# A minibinder for a dinitrogenase iron-molybdenum cofactor biosynthesis domain

The starting design is a 71-residue minibinder that rests two helices and neighboring loop and strand residues against a loop-rich face of its target, a dinitrogenase iron-molybdenum cofactor biosynthesis domain-containing protein from Desulfosarcina.

Target sequence: MTKIAIPTFRKRVSPVFDTCKHMLVINCKNGSEVGRESIFLDNMTLNERCRIIENLGVTVIICGGISEAFGKILKCVKIELTNGIAGEVEDVLSAYLDGCLDTPKFYMPGFNPNGERK

Starting binder sequence: NNIDYEKVKLKSDEFGKLMKILASVLGGAYLQVFSSFDLDKPGTNRAKVKNYLVTIKVDKDGDMEVEIKKL

Here is the predicted structure of the unmutated complex.
């Protein structure tokens, strides 16, 4: 089964992962959501955030801005990371599950897909 | 680009517009605002970002008053 983590702010994907206070974790089975939980990240270091993600069994992250340092920390675990995403969490999640997330409507301001897609 | 001053009022559900305004003035540095400000609670946040003084005041309803002043 797949666990998806999305850093959040006010029902939107958080513009910055490194310092966000809230993260939504969605449990998916056969391409459909079967549960979710909210994780409070306030005052946690980057290593603590990574440890929580690993302990929860998260395999997919969909986020906005993320530092190079935190991206490198997360690459040490088996996680599919999609960054540079903006929008309402429910719209972003629905688009991901439908295979339609890669469209300009979900790009952060200033996001360059040629530089971020690999 | 070359604005000296901007002040705008945003409703609590206009966070996307906030991102666009900050990006248009600050370029890529706009992310520093979101990494350093606490916009979850009422209060005033102020910091220097590039050559601008950025102030965001959040009221009890989550509405925002954004002021960007070139230094």
């Amino acid at each position: 089964m797949t666990k998806i983590a999305i850093p959040t702010f006010r029902k939107r994907v958080s513009p910055v992962f490194d310092t966000c206070k809230h993260m939504l974790v969605i449990n998916c089975k056969n391409g459909s959501e079967v549960g979710r939980e909210s994780i409070f990240l306030d005052n946690m270091t980057l290593n603590e955030r990574c440890r929580i993600i690993e302990n929860l069994g998260v395999t997919v992250i969909i986020c906005g801005g993320i530092s190079e340092a935190f991206g490198k920390i997360l690459k040490c675990v088996k996680i599919e990371l999609t960054n540079g995403i903006a929008g309402e969490v429910e719209d972003v999640l629905s688009a991901y599950l439908d295979g339609c997330l890669d469209t300009p409507k979900f790009y952060m301001p200033g996001f360059n897909p040629n530089g971020e897609r690999k | 680009n070359n604005i000296d001053y901007e002040k705008v009022k945003l409703k609590s559900d206009e966070f996307g517009k906030l991102m666009k305004i900050l990006a248009s003035v600050l370029g890529g540095a706009y992310l520093q605002v979101f990494s350093s400000f606490d916009l979850d609670k009422p209060g005033t946040n102020r910091a220097k970002v590039k050559n601008y003084l950025v102030t965001i005041k959040v009221d009890k309803d989550g509405d925002m008053e954004v002021e960007i002043k070139k230094l």

On the binder's first helix, Phe15, Met19 and Ala23 together cover the target's Phe9, Arg12, Pro15, Met108 and Pro109. On its second, Leu31, Phe34 and Ser35 lie against target Pro15 and Val16, while Tyr30 hydrogen-bonds to the backbone of target Pro109. The binder loop that follows pairs Asp38 and Asp40 with target Lys21 and lays Leu39 and Asp40 against target Phe9. Binder Ser12, Leu39 and Gly62 form backbone hydrogen bonds with target Arg10.

Every structure and every change in binding described here comes from a computer model that rates predicted interfaces, and none is measured. Each candidate carries one or more binder mutations and is compared with the incumbent, the best design so far.

## The acidic loop and the helices

D40N is predicted to impair binding. In the binder loop, asparagine still touches target Phe9 and Lys21, but its neutral amide cannot keep the aspartate's salt bridge to the lysine. The two side chains are nearly the same size, so the missing charge is the likely cost.

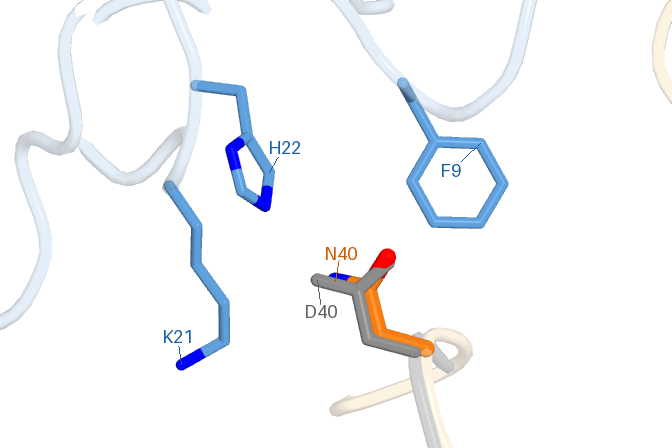
D40N near target Phe9, Lys21 and His22, with the old side chain in gray, the new one in orange and target residues in blue. Here and below, any dashes link polar atoms that lie close in one sampled model; some don't hold up in repeat predictions, and the text doesn't count them.

G16Q, in the first helix, is expected to hurt. Glycine only grazes target Arg12, whereas glutamine hydrogen-bonds to the backbone of target Tyr107. However, binder Met19 loses contact with target Pro15 and Met108, and binder Lys41 comes near the like-charged target Lys21. The added bulk may shift the helix enough to outweigh the new bond.

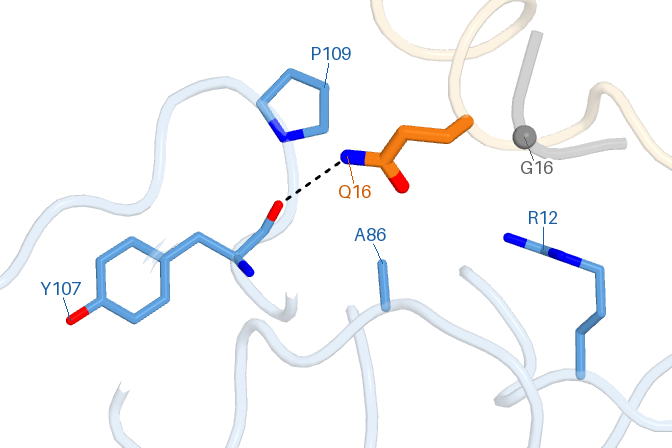
G16Q with target Arg12, Ala86, Tyr107 and Pro109.

A candidate combining F15D, Y30I, L31I and F34L underperforms badly in silico. The model cannot place it reliably, so its contacts are unknown. Three aromatic rings disappear from the helices at once, and a charge replaces the ring that covered target Phe9, Arg12 and Pro15. Lost nonpolar packing is a plausible cause, though no single mutation can be blamed.

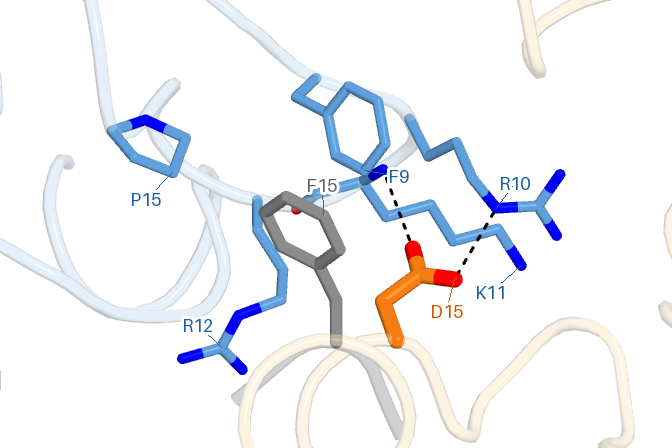
F15D with target Phe9, Arg10, Lys11, Arg12 and Pro15.

On its own, Y30F is predicted to impair binding. Removing the hydroxyl from this second-helix residue ends its hydrogen bond to the backbone of target Pro109, and the ring settles against target Met108. In this setting, the new packing seems a poor substitute for what tyrosine offers.

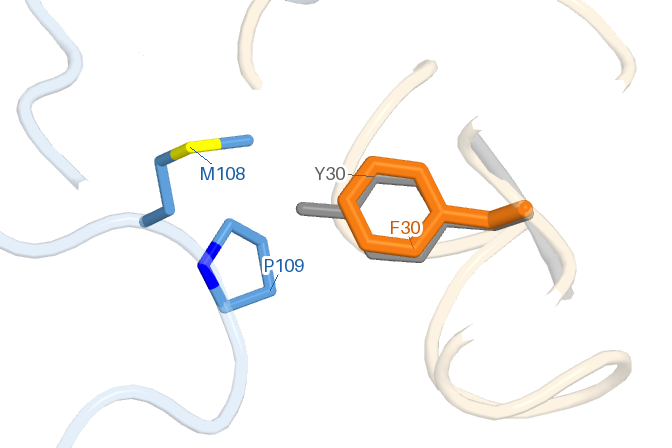
Y30F beside target Met108 and Pro109.

D38G leaves predicted binding about the same. The binder loop gives up a salt bridge to target Lys21, and glycine makes no lasting contact, while binder Phe34 picks up target Val16. This bridge appears dispensable, perhaps because binder Asp40 is still there to pair with the lysine.

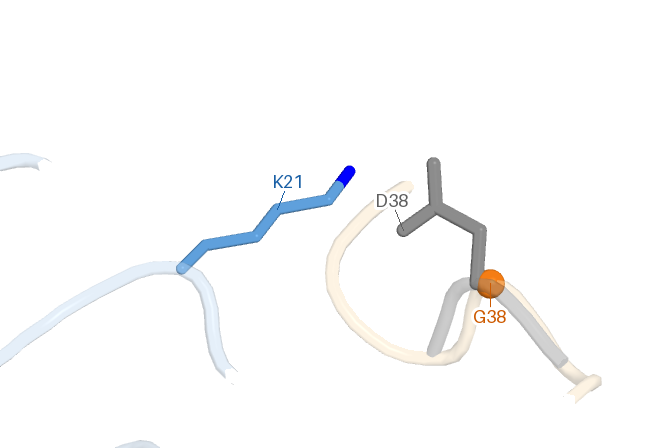
D38G beside target Lys21.

S35A, in the second helix, is also neutral in silico. Alanine keeps serine's contact with target Val16 and adds a backbone hydrogen bond to target Thr19, and binder Asp40 now packs against target Lys21. The serine hydroxyl seems unnecessary, but the additions bring no clear gain and the mutation is set aside.

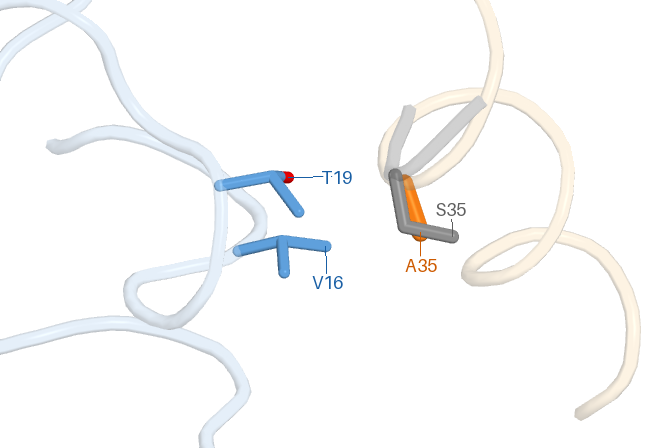
S35A with target Val16 and Thr19.

## The strands and the helical contact surface

With M64L, computed binding hardly moves. Methionine on the binder's fourth strand only brushes target Arg10, and leucine has no steady partner, although binder Phe34 gains target Val16. There is probably little to lose at so peripheral a position.

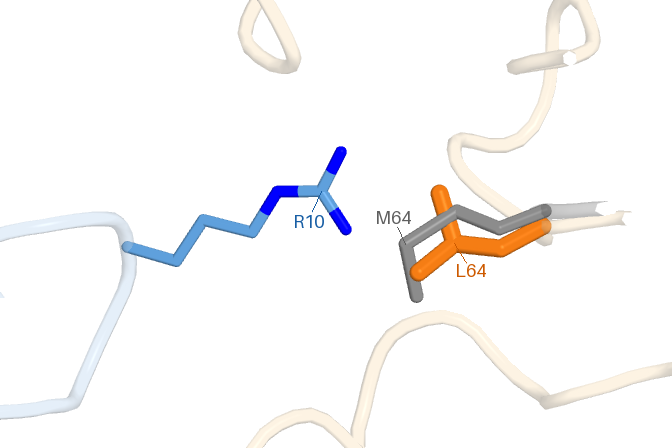
M64L near target Arg10.

F34I is predicted to impair binding severely. Both side chains touch target Pro15 from the second helix, so the contacts alone do not explain the drop. A flat aromatic ring can cover proline more broadly than a β-branched isoleucine, which is also a less comfortable helix residue. Either difference could matter.

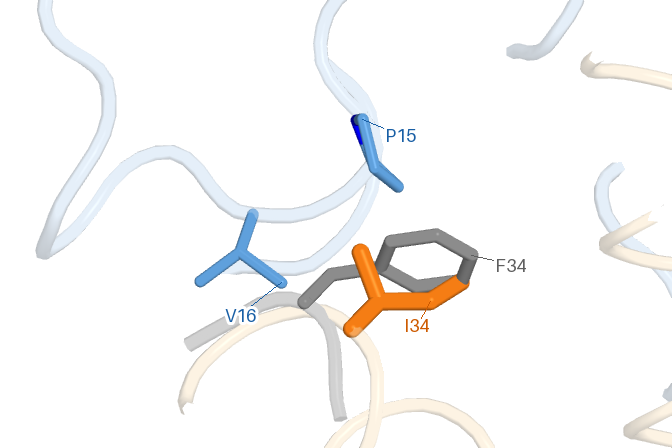
F34I with target Pro15 and Val16.

G16V is expected to hurt a great deal. Where glycine skims target Arg12, valine skims target Arg12, Ala86 and Pro109 without packing firmly on any. Target Val16 also loses binder Ser35 and gains binder Phe34. Together with the glutamine result, this suggests that the first helix sits best without a bulky side chain here.

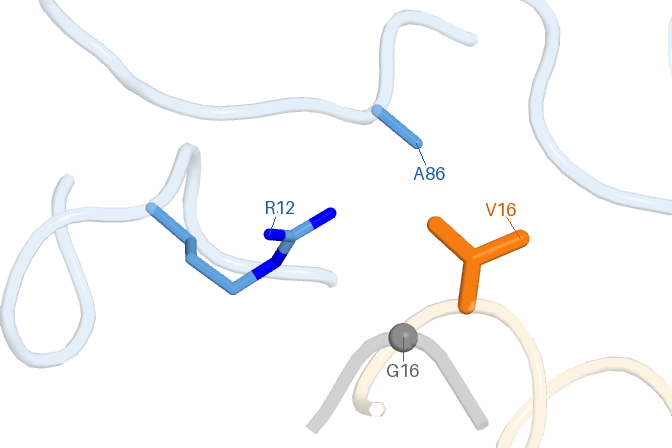
G16V near target Arg12 and Ala86.

The combination of Y30E, D40E, G62D and M64F underperforms in silico. On the fourth strand, Asp62 keeps its backbone bond and adds packing and a salt bridge to target Arg10, while Phe64 packs on target Phe9 and Arg10. In exchange, binder Glu30 loses the hydrogen bond to target Pro109, and binder Glu40 touches target Phe9 and Lys21 without a salt bridge.

The helices shift too: binder Leu31 and Ser35 leave target Val16, Leu31 moves to target Gly65, and binder Lys20 and Phe34 reach target Pro109 and Val16, respectively. The losses may outweigh the gains, but the mutations cannot be judged separately.

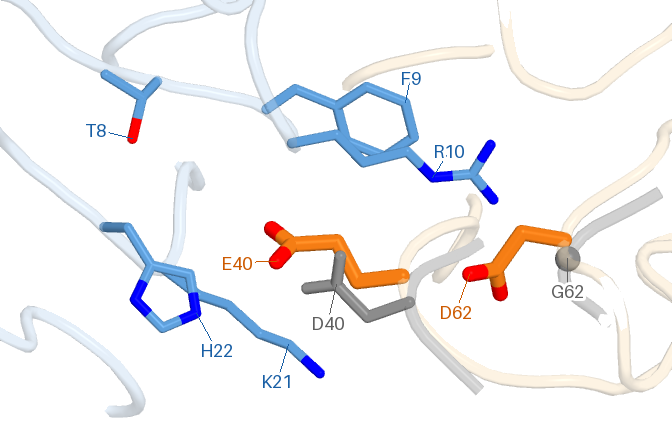
D40E and G62D with target Thr8, Phe9, Arg10, Lys21 and His22.

V58E, on the third strand, is predicted to impair binding. Glutamate turns a glancing contact with target Arg10 into a salt bridge. Meanwhile binder Met19 lets go of target Pro15 and Met108, and binder Ser35 of target Val16. A charge pair at the edge seems to come at the expense of helix packing.

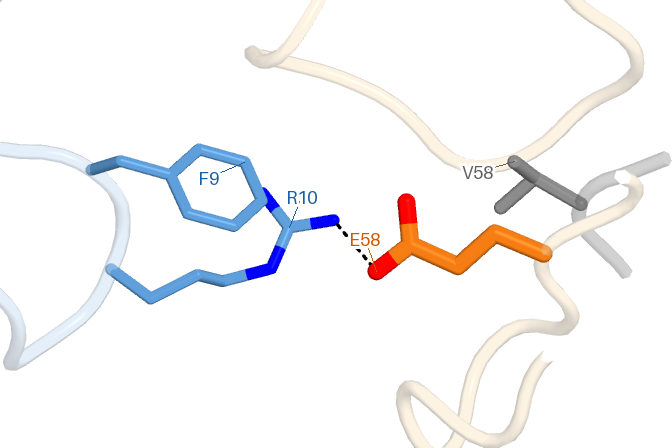
V58E with target Phe9 and Arg10.

D38Y is expected to hurt. Tyrosine trades the loop's salt bridge for a faint contact with target Lys21. Since glycine drops the same bridge without penalty, lost charge is an insufficient explanation, and the large ring may simply fit this loop poorly.

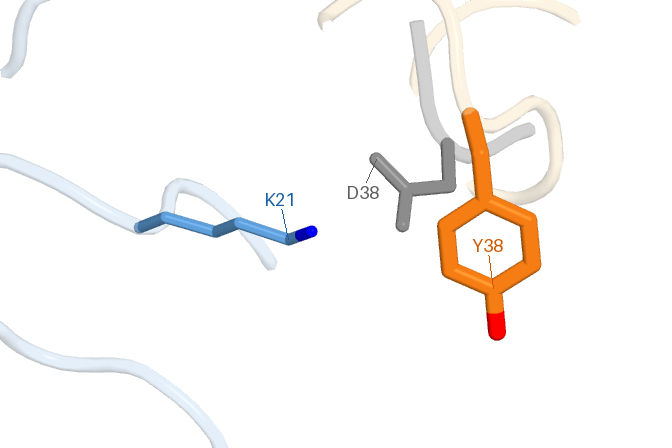
D38Y beside target Lys21.

## The helices around target Arg12, Pro15 and Val16

M19E is predicted to improve binding and becomes the incumbent. In the first helix, methionine lies against target Pro15, Met108 and Pro109. Glutamate keeps the Pro15 contact and forms a salt bridge with target Arg12, while binder Leu31 extends onto target Pro15 and Met108. The gain plausibly comes from pairing a charge while leucine takes over nonpolar surface. Binder Tyr30 loses its hydrogen bond to target Pro109, so that bond is not essential in this arrangement.

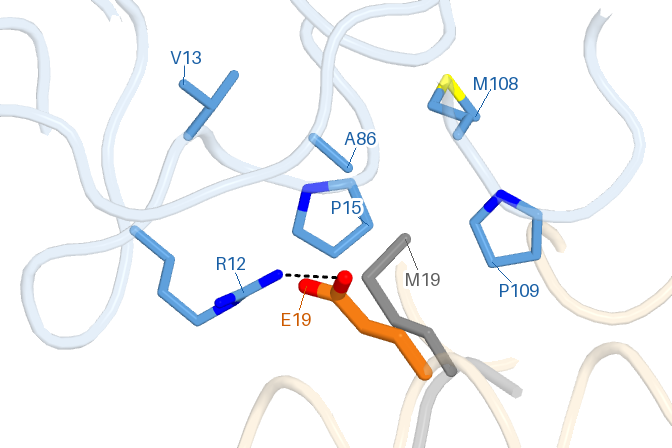
M19E with target Arg12, Val13, Pro15, Ala86, Met108 and Pro109.

Together, E19I, L31Q, S35L and L39F fall far below the new incumbent in silico. No trustworthy placement emerges. The set removes the charge facing target Arg12, makes the residue covering target Pro15, Val16 and Met108 polar, and enlarges side chains beside target Val16 and Phe9. Any of these could contribute.

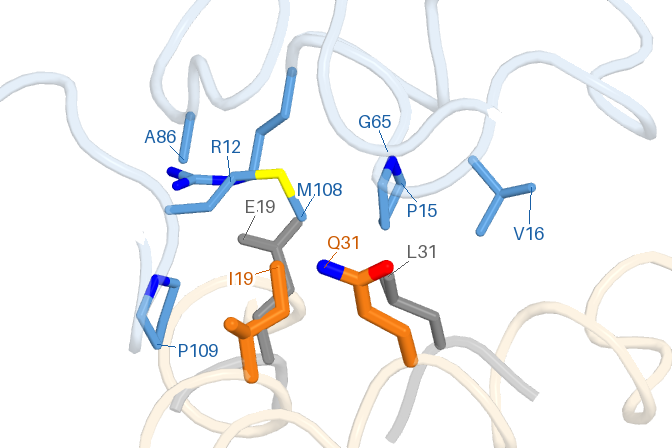
E19I and L31Q with target Arg12, Pro15, Val16, Met108 and Pro109.

S35A, now alongside binder Glu19, makes no appreciable difference to predicted binding. As before, alanine holds target Val16 and adds a backbone hydrogen bond to target Thr19. Either small side chain appears adequate, and the incumbent keeps its serine.

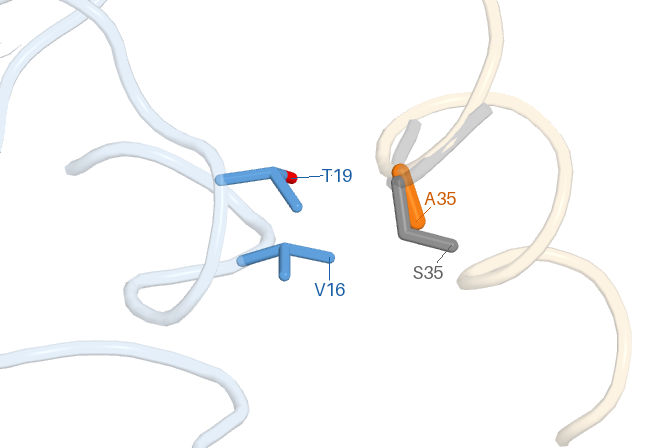
S35A next to target Val16 and Thr19.

## Around target Phe9, Arg10 and His22

The set F15M, S35A, D40E and G62E strongly outperforms the incumbent in silico, and all four mutations are carried forward. Binder Met15 packs on target Phe9 and Arg10, giving up phenylalanine's contacts with target Arg12 and Pro15, and binder Phe34 also reaches target Phe9. Binder Glu40 stays on target Phe9 but exchanges its salt bridge with target Lys21 for a hydrogen bond to target His22.

Binder Ala35 again bonds through the backbone to target Thr19, and binder Glu62 keeps the backbone bond to target Arg10 without forming a salt bridge. Better enclosure of target Phe9 and the new histidine partner may explain the gain, but this candidate cannot apportion the credit.

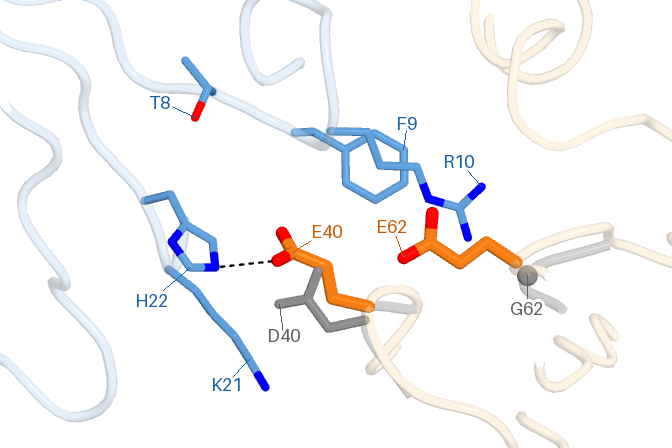
D40E and G62E near target Thr8, Phe9, Arg10, Lys21 and His22.

E19P, K20M, A23V and E40S are jointly expected to hurt severely. The model finds no dependable binding position. Proline can disrupt the first helix, and the set removes the glutamates that engage target Arg12 and His22. It also enlarges the alanine against target Pro109 and replaces a lysine with no steady contact, so the cause remains unresolved.

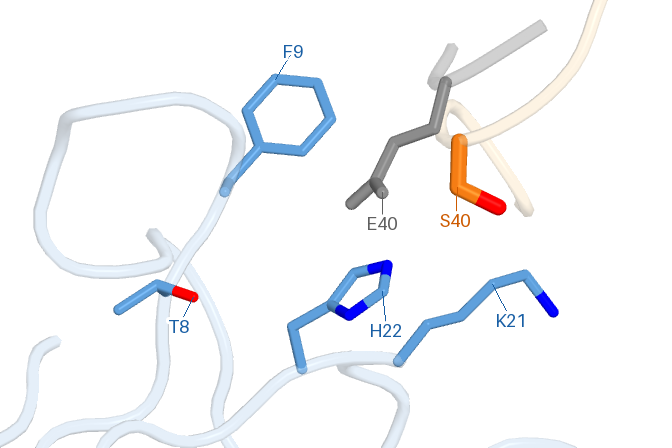
E40S with target Thr8, Phe9, Lys21 and His22.

A candidate with V8K, K11S, G28P and E62G underperforms in silico. Binder positions 8, 11 and 28 have no stable target contact before or after, and binder Gly62 retains the backbone bond to target Arg10. The visible loss is binder Phe34's contact with target Phe9. An indirect change in the binder's shape is possible, but the contacts do not single out a mutation.

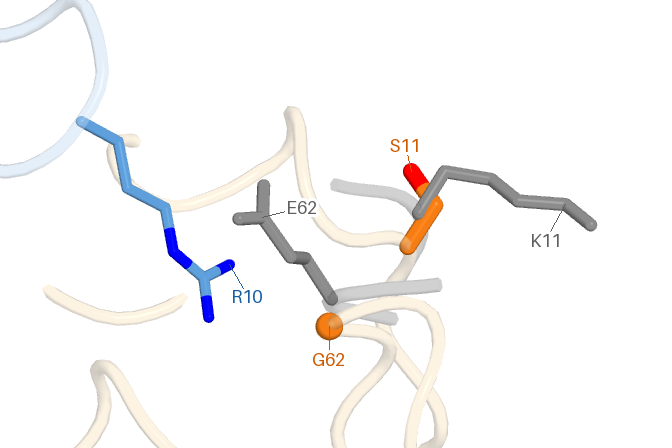
E62G and K11S near target Arg10.

The reversion E40D is predicted to impair binding. Aspartate touches target Phe9 and Lys21 but loses the hydrogen bond to target His22 and does not recover the salt bridge. Charge is unchanged, so glutamate's extra methylene probably supplies useful reach. This isolates a benefit of Glu40 in the present background, even though D40E also appears in an earlier set that underperforms.

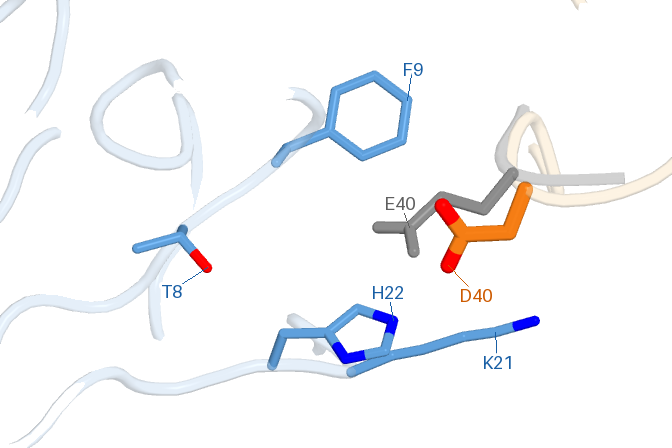
E40D with target Thr8, Phe9, Lys21 and His22.

## The resulting interface

The best design carries F15M, M19E, S35A, D40E and G62E. It far outperforms the starting design in silico, and its interface is predicted with confidence.

Final binder sequence: NNIDYEKVKLKSDEMGKLEKILASVLGGAYLQVFASFDLEKPGTNRAKVKNYLVTIKVDKDEDMEVEIKKL

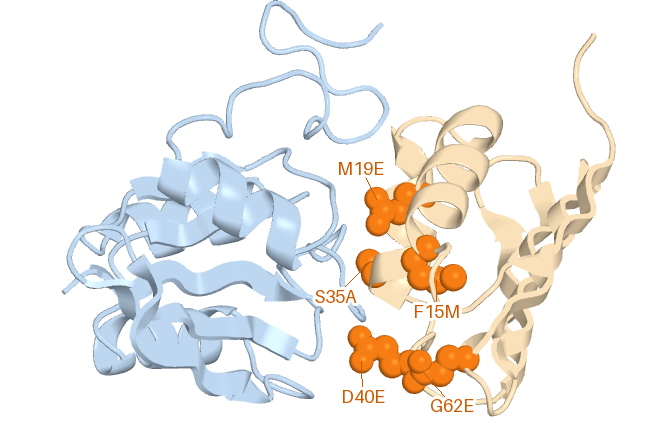
The whole final complex, with the target in pale blue, the binder in pale orange and side chains that differ from the start as orange spheres.

The predictions favor a binder that covers the target's Phe9, Pro15, Val16, Met108 and Pro109 with largely nonpolar side chains. Binder Phe34 has the clearest support, with the aromatic ring much preferred to isoleucine. Met15, Ala23, Leu31 and Leu39 complete the surface, though none is tested alone. Tyrosine is preferred to phenylalanine at binder position 30 in the starting background, and either serine or alanine serves at 35.

Around this surface, the model favors glutamate at binder position 19, facing target Arg12, and at 40, where it reaches target His22. Backbone hydrogen bonds from binder positions 39 and 62 hold target Arg10, with no demonstrated need for a salt bridge there.

The predictions argue against replacing binder Gly16 with a bulky residue, putting a large ring at 38, or shortening or neutralizing the acid at 40. They also disfavor new polar contacts that come at the price of the helices' packing on target Pro15, Val16 and Met108.